The target is Protein archease: MLGGRARLMFTGALIPFEGLNVEGGYRFLEHSSDVYVEAWGESLEEAFRQAAKAMFDTMTDLRLVEHRVEVEVSAEGFDEQELLYSWLEALLVKYEVESLLFSEFKIYPIRREGEILKLKASAYGEPLNLEKHPSKVEIKAVTYHLMEIERMEKGFRVRVLFDS

The starting binder is a nanobody, numbered sequentially along its chain: QVQLVESGGGLVQAGGSLRLSCAASGSIFRILAMGWYRQAPGKQREVVATSFSGGSTHYADSVKGRFTISRDNDKNTVDLQMNNLKPEDTADYYCRARVVDSSAGIESYWGQGTQVTVSS

In silico complex, binder last:
């Protein structure tokens, strides 16, 4: 079926997204001029998912971004920080080039091929509509500045600074 | 379409130095990463060094302290300065770029390779 329920359909219909029962979250930390995010989850994939949600919540109101399209996204890096950077940059490029806003993500288990970590994900959202989606803060770049990835007693915490 | 052109390979004696260069051209919106891989006879291709668009770098353990990667974002070039070369560095060296194509695709591109031979 090429209708609105297939992973590769772009029909304008809402794509059903079954809720993931995974603990995680994000918050914004104080910074004088840029957007500094802390995100966490029970897995590295969940922390990365929460960081992506925070990035789009910086730019718009996530609750107003409906799941009308599903886009496959990939990233790679030689360590977890480089993978996090590549993950968020790939999404920011989709926003910059295709005018797509995302509000939900499904990240498949991160895999290592030799020395390279690889990530695949589905991103869910819709085209930017200036009458629907408020403009909050424009992100110019994902940065390595103040980036942290920490394994905690239960799960992972990441911190990333977005240049605005 | 994106093309990668490598240069700088050759024959060098152990302890010597070489500098490899790679230039990317074509329909480039943004380069996410540029780097160097190598393949010795009878071995699998392996990463040597990568420069990411944010400025971070990664080196294989076998080359740390001897090789330095540098990138010029204005010219879309990446260089690999190889110092204190050893016979085990002998390989074909390949440039790789992970690129946002002007058609909004994220693709990896490879150069043709340049041979480095380190003699004792």
């Amino acid at each position: 079926m090429l209708g609105g329920r297939a992973r590769l359909m772009f029909t304008g219909a809402l794509i059903p997204f079954e809720g993931l029962n995974v603990e995680g979250g994000y918050r914004f930390l104080e910074h004088s001029s840029d957007v500094y995010v802390e995100a966490w989850g029970e897995s590295l994939e969940e922390a990365f998912r929460q960081a992506a949600k925070a990035m789009f919540d910086t730019m718009t109101d996530l609750r107003l971004v409906e799941h009308r399209v599903e886009v496959e996204v990939s990233a790679e890096g030689f360590d977890e920080q480089e993978l996090l950077y590549s993950w968020l940059e790939a999404l920011l490029v989709k926003y910059e080039v295709e005018s797509l806003l995302f509000s939900e993500f499904k990240i498949y288990p991160i895999r290592r091929e030799g020395e390279i970590l690889k990530l695949k994900a589905s991103a869910y959202g819709e085209p930017l509509n200036l009458e629907k989606h408020p403009s909050k803060v424009e992100i110019k770049a994902v940065t390595y500045h103040l980036m942290e990835i920490e394994r905690m007693e239960k799960g992972f915490r990441v911190r990333v600074l977005f240049d605005s | 379409q994106v093309q990668l052109v490598e240069s700088g390979g050759g024959l060098v004696q152990a302890g010597g130095s070489l500098r490899l260069s790679c230039a990317a051209s074509g329909s480039i919106f943004r380069i996410l990463a540029m780097g160097w891989y190598r393949q010795a006879p009878g071995k699998q291709r392996e990463v040597v060094a990568t420069s990411f668009s944010g400025g971070s770098t990664h080196y294989a353990d076998s080359v740390k302290g001897r090789f330095t990667i540098s990138r010029d974002n204005d010219k879309n070039t990446v260089d690999l300065q190889m110092n204190n070369l050893k016979p085990e560095d002998t390989a074909d060296y390949y440039c790789r770029a992970r690129v946002v194509d002007s058609s909004a695709g994220i693709e990896s591109y490879w150069g043709q390779g340049t041979q480095v031979t380190v003699s004792s």

Every structure and outcome here reflects a prediction model's view of the interface, and none is a laboratory measurement.

## Step 1: L32F/F52N

Computed for L32F/F52N: essentially unaltered binding to the target. In CDR1, Leu32 rests on the target's Glu89 and Val93, and phenylalanine also reaches neighbouring Ala90. In CDR2, Asn52 keeps the contact of Phe52 with target Tyr144 and adds a hydrogen bond. The binder shifts, its Arg30 pairing with target Glu89 and its Arg98 meeting target Glu76. The added contacts bring no net advantage, and the starting design remains the current lead.

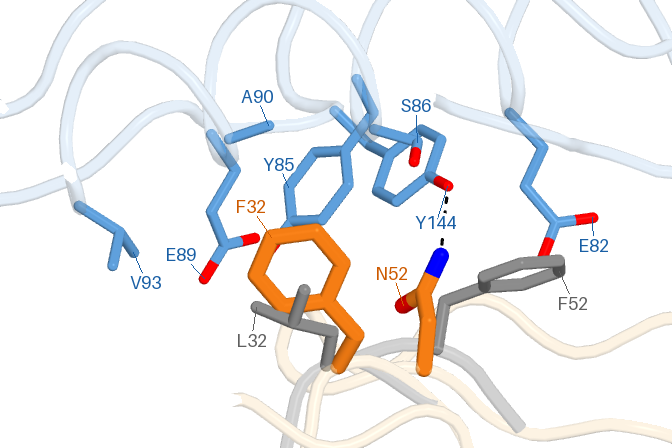
L32F/F52N near target Glu89, Ala90, Val93 and Tyr144, with old side chains gray, new ones orange and target residues blue. In every panel, a dashed line is a polar contact in that particular model; the discussion ignores those that don't recur across predictions.

## Step 2: S56R/I106W

Once S56R/I106W is in the sequence, affinity is predicted to be lower. Ser56 in CDR2 has no stable partner, while Ile106 in CDR3 lies against target Ala90. The variant cannot be placed reliably on the target. Tryptophan may be too bulky against that helix, but arginine could equally be responsible. Neither is kept.

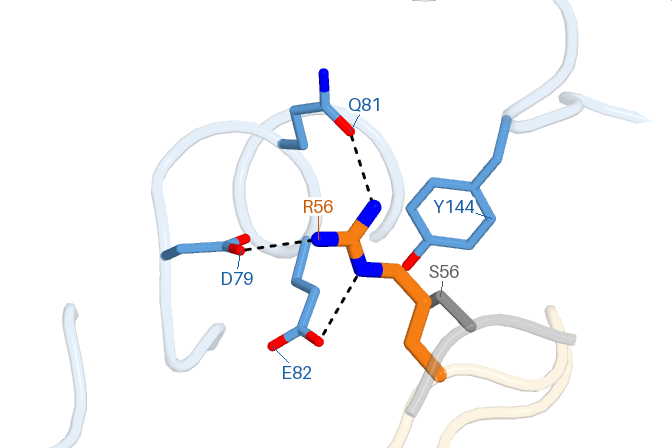
S56R beside target Asp79, Gln81, Glu82 and Tyr144.

## Step 3: G55K/R96T

Should G55K/R96T be adopted, the target is expected to be held more weakly. Gly55 in CDR2 makes no lasting contact, but Arg96 in CDR3 forms a salt bridge with target Glu76, which threonine cannot reproduce. No dependable binding geometry emerges. The missing charge is a plausible cause, though not separable from the loss of a flexible glycine, and the pair is dropped.

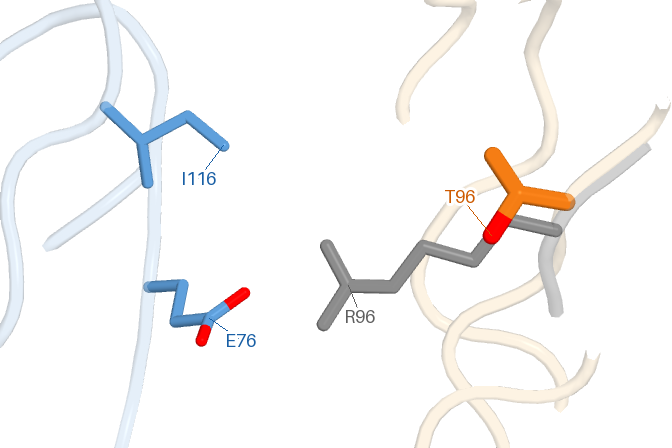
R96T with target Glu76 and Ile116.

## Step 4: H58E

Computed for H58E: weaker binding to the target. His58 in CDR2 has no consistent partner in the current lead, yet with glutamate the arrangement of the complex becomes uncertain. The target's nearby Asp79, Glu82 and Glu115 may repel another carboxylate. Histidine stays.

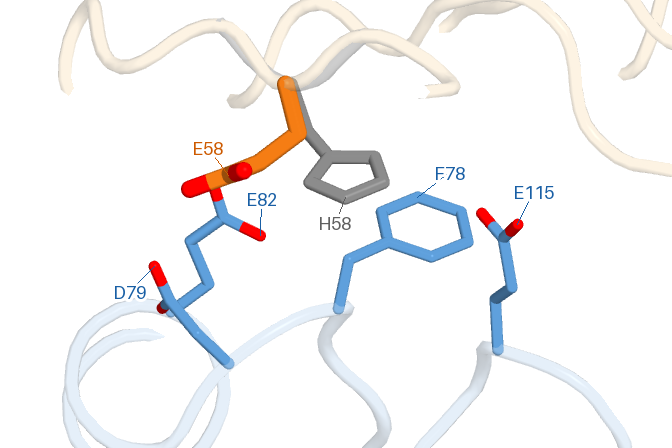
H58E laid onto the earlier design's pose, near target Phe78, Asp79, Glu82 and Glu115.

## Step 5: F29Y/A33L/V100A

Once F29Y/A33L/V100A is in the sequence, predicted affinity is much higher. In CDR1, Phe29 only grazes target Val97, whereas tyrosine settles against it and hydrogen-bonds to target Glu96. Leu33 reaches target Glu82, where alanine had no stable contact. In CDR3, the smaller Ala100 retains the contact of Val100 with target Val93.

The binder also repositions. Its Arg30 and Arg45 gain salt bridges to target Glu89 and Glu115, respectively, and its Leu32 forms a backbone hydrogen bond to target Tyr85. A better overall fit seems likely, though no single replacement can take the credit. All three enter the current lead.

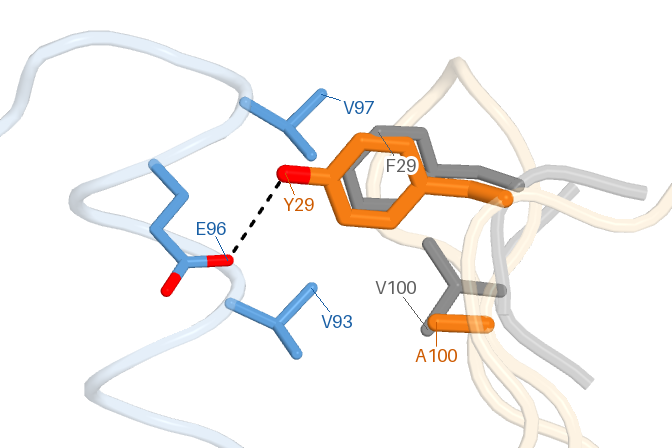
F29Y and V100A against target Val93, Glu96 and Val97.

## Step 6: R30Q

Should R30Q be adopted, the target is predicted to be held far more weakly. Arg30 in CDR1 bridges Glu89 and Glu96, which lie on the same face of a target helix. Glutamine can donate hydrogen bonds but has no charge, and the variant finds no well-defined placement. Polarity alone appears insufficient, so arginine is retained.

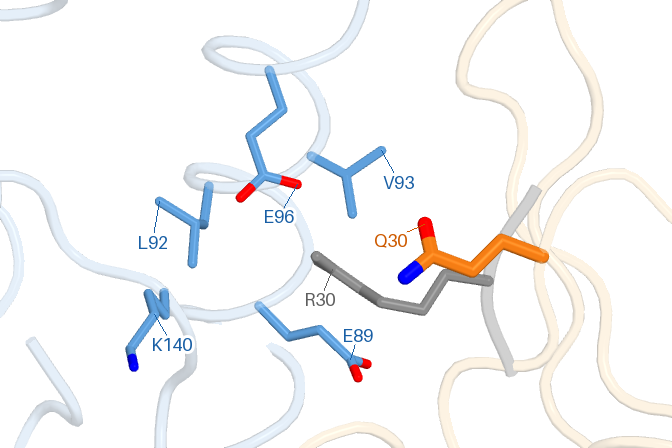
R30Q near target Glu89, Val93 and Glu96.

## Step 7: R30F

Computed for R30F: much weaker binding to the target. Phenylalanine could in principle cover the target's nearby Leu92 and Val93, but it offers nothing to the glutamates that Arg30 engages. The complex is again poorly defined, suggesting that hydrophobic bulk cannot substitute for charge here. The current lead stands.

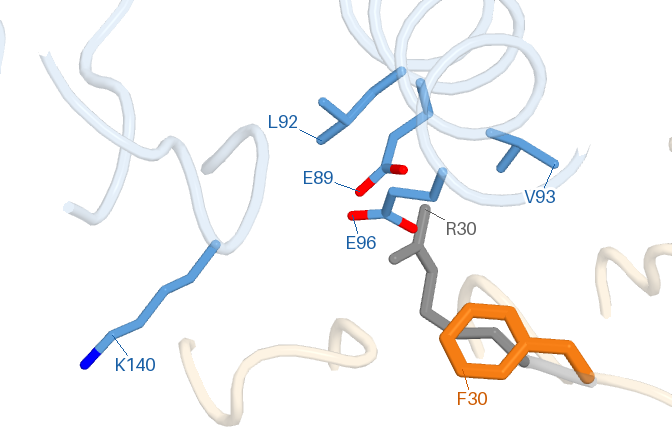
R30F near target Glu89, Leu92, Val93 and Glu96.

## Step 8: A104N

Once A104N is in the sequence, affinity is expected to be lower. Ala104 in CDR3 nestles against target Lys94, Val97 and Glu98, while asparagine holds no stable contact. The binder moves: its Tyr29, Arg30 and Leu33 find new packing, but the links from Arg30, Leu32 and Leu33 to target Glu89, Tyr85 and Glu82, respectively, disappear. A larger, polar side chain probably fits this close approach poorly, and alanine stays.

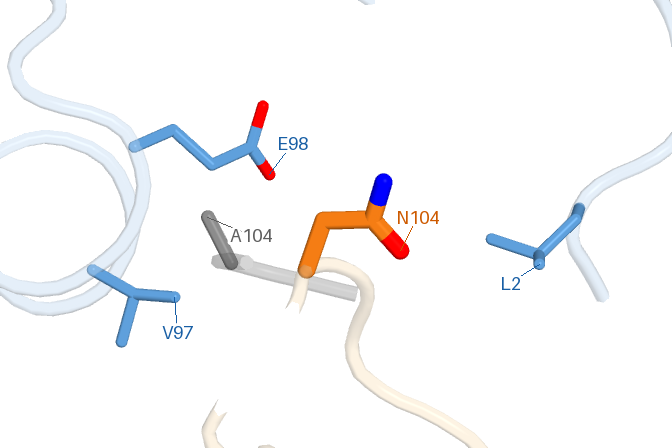
A104N with the old binder laid onto the new pose, near target Leu2, Val97 and Glu98.

## Step 9: S102W

Should S102W be adopted, the target is predicted to be held more tightly. Serine and tryptophan at this CDR3 position both merely brush target Val97, and binder Ser53 loses a hydrogen bond to target Tyr85. The contacts do not explain the gain. Trp102 joins the current lead.

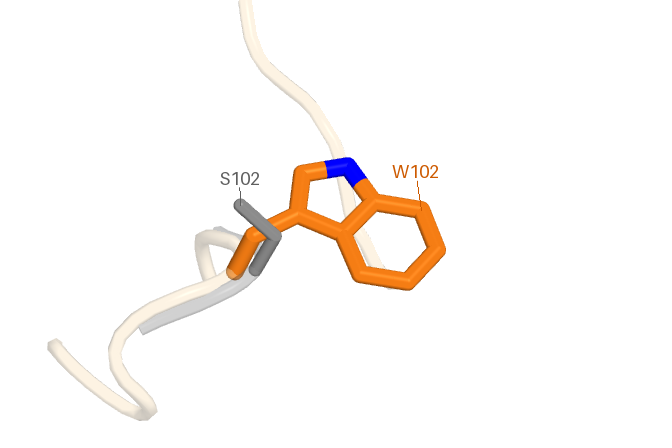
S102W, with no target residue close enough to be drawn.

## Step 10: S103Y

Computed for S103Y: weaker binding to the target. Ser103 in CDR3 skims target Arg5, Val97 and Glu98, and tyrosine keeps only the faint contact with Arg5. The ring thus adds no packing, although such marginal changes leave the cause unclear. Serine is kept.

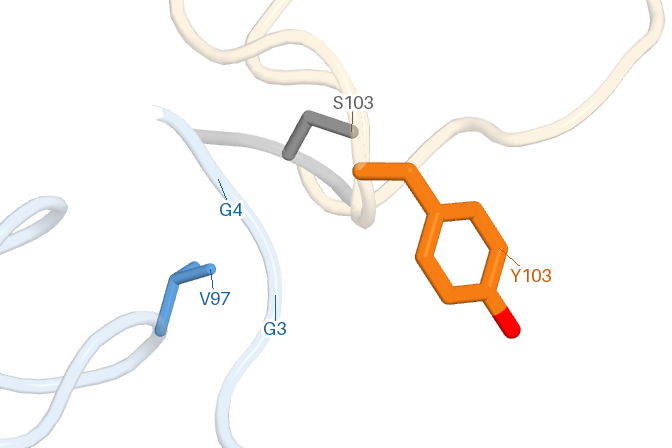
S103Y near target Gly3, Gly4 and Val97.

## Step 11: G54A

Once G54A is in the sequence, modelled affinity is higher. Gly54 in CDR2 has no regular partner, whereas alanine touches target Thr143, and neighbouring Ser53 regains its hydrogen bond to target Tyr85. The methyl group may both fill a small gap and steady the loop. Ala54 is carried forward.

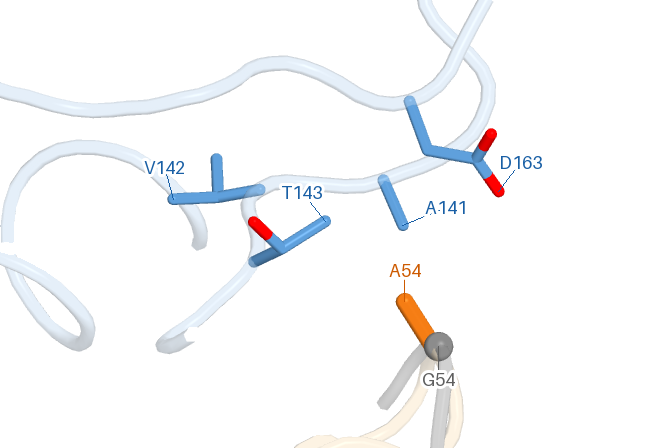
G54A beside target Ala141, Val142 and Thr143.

## Step 12: G105E/I106V

Should G105E/I106V be adopted, the target is expected to be held more tightly. In CDR3, Gly105 hardly contacts target Gly4, while glutamate forms a salt bridge with target Lys94. Val106 preserves the contacts of isoleucine with target Ala90 and Val93. Binder Ala104 adds packing against Val93 and a backbone hydrogen bond to Lys94, and binder Tyr29 now leans on target Glu96. The new charge pair is an appealing explanation, but the smaller valine may also help the loop settle. Both enter the current lead.

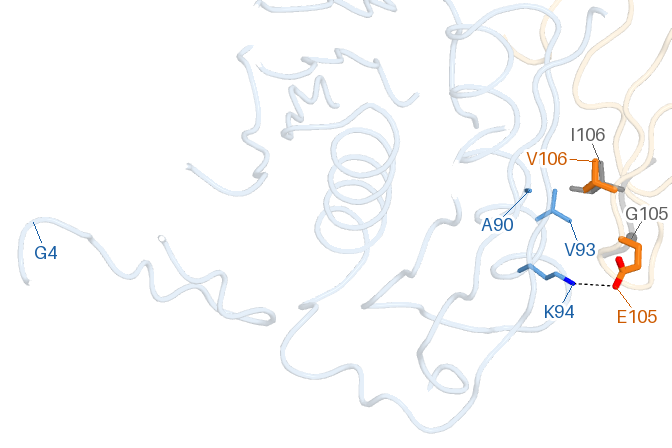
G105E/I106V with target Gly4, Ala90, Val93 and Lys94.

## Step 13: R30N/S56A/R96K

Computed for R30N/S56A/R96K: far weaker binding to the target. In the current lead, Arg30 pairs with target Glu89 and Glu96. Ser56 hydrogen-bonds to the backbone of target Tyr144 and touches both that residue and His145. Arg96 bridges target Glu76 and Glu82 while lying against Phe78.

The variant has no reliable placement. Given the earlier neutral replacements, losing the charge at position 30 could suffice, so the costs of alanine and lysine remain unknown. None is kept.

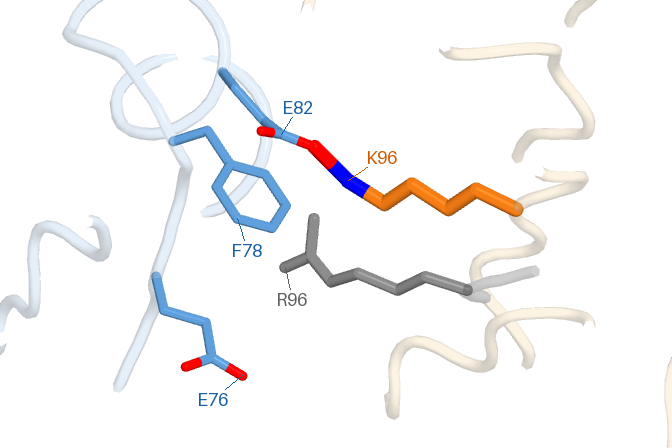
R96K among target Glu76, Phe78 and Glu82.

## Step 14: L33R

Once L33R is in the sequence, affinity is predicted to be much lower. Leu33 in CDR1 sits against target Glu82 and Tyr85. Arginine keeps the Tyr85 contact, forms salt bridges with target Glu82 and Glu89, and hydrogen-bonds to target Ser86. Binder Leu32, Arg45 and Arg98 also gain contacts, the last with Glu89.

However, binder Arg30 loses Glu89, and binder Tyr29 loses its hold on target Glu96. The new arginine may compete for an acid that is already paired, and burying its charge may be costly. Leucine stays.

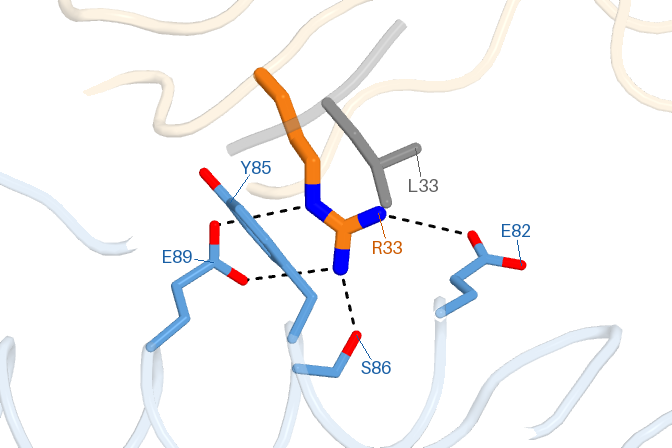
L33R among target Glu82, Tyr85, Ser86 and Glu89.

## Step 15: R30K

Should R30K be adopted, the target is predicted to be held about equally tightly. Lysine reproduces the salt bridges of Arg30 to target Glu89 and Glu96. Set beside the neutral variants, this suggests that the site needs a positive charge on a long side chain, which either residue supplies. The current lead keeps arginine.

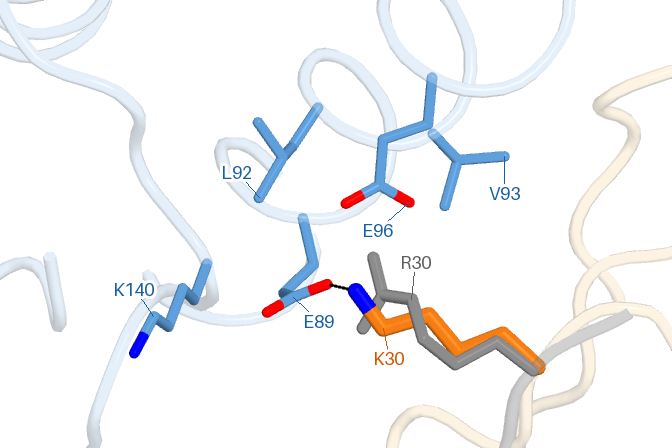
R30K near target Glu89, Val93 and Glu96.

## Step 16: S108A

Computed for S108A: weaker binding to the target. Ser108 in CDR3 hydrogen-bonds to target Glu76, which alanine scarcely reaches. Binder Arg98 also loses its salt bridge to that glutamate, so the hydroxyl probably helps organize a small polar network. Serine is retained.

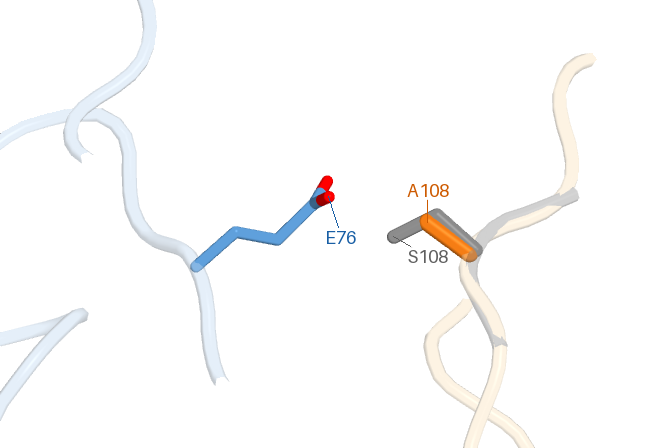
S108A beside target Glu76.

## What the predictions favor

The best design overall comes from step 12 and carries F29Y/A33L/G54A/V100A/S102W/G105E/I106V. Its interface is modelled with confidence, and its predicted binding is much stronger than that of the starting nanobody.

Its sequence is: QVQLVESGGGLVQAGGSLRLSCAASGSIYRILLMGWYRQAPGKQREVVATSFSAGSTHYADSVKGRFTISRDNDKNTVDLQMNNLKPEDTADYYCRARVADWSAEVESYWGQGTQVTVSS

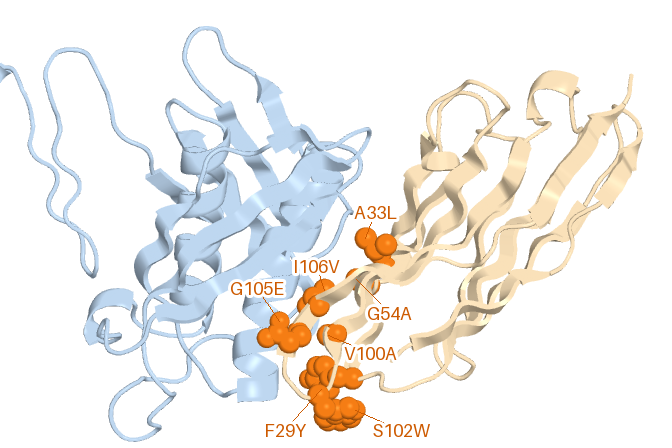
The final complex, with the target pale blue, the binder pale orange and side chains that differ from the start as orange spheres.

The predictions favor precisely placed charges against this largely acidic surface. Binder position 30 needs arginine or lysine for target Glu89 and Glu96. Binder Arg96, Arg98 and the Ser108 hydroxyl gather around target Glu76, while binder Glu105 complements target Lys94.

Along the target helix, compact nonpolar side chains suit binder positions 33, 100, 104 and 106, with Tyr29 providing both packing and a hydrogen bond. In CDR2, Phe52, Ser53, Ala54, Ser56 and His58 cover target Tyr85 and the loop from Thr143 to His145. The framework's Tyr37, Val47 and Trp110 surround target Phe78. Binder Trp102 is favored without an evident contact to explain it.

The changes to avoid in the binder are a neutral residue at position 30, arginine at 33, glutamate at 58, tyrosine at 103, asparagine at 104 and loss of the hydroxyl at 108. Even new salt bridges can accompany weaker predicted binding when established contacts give way.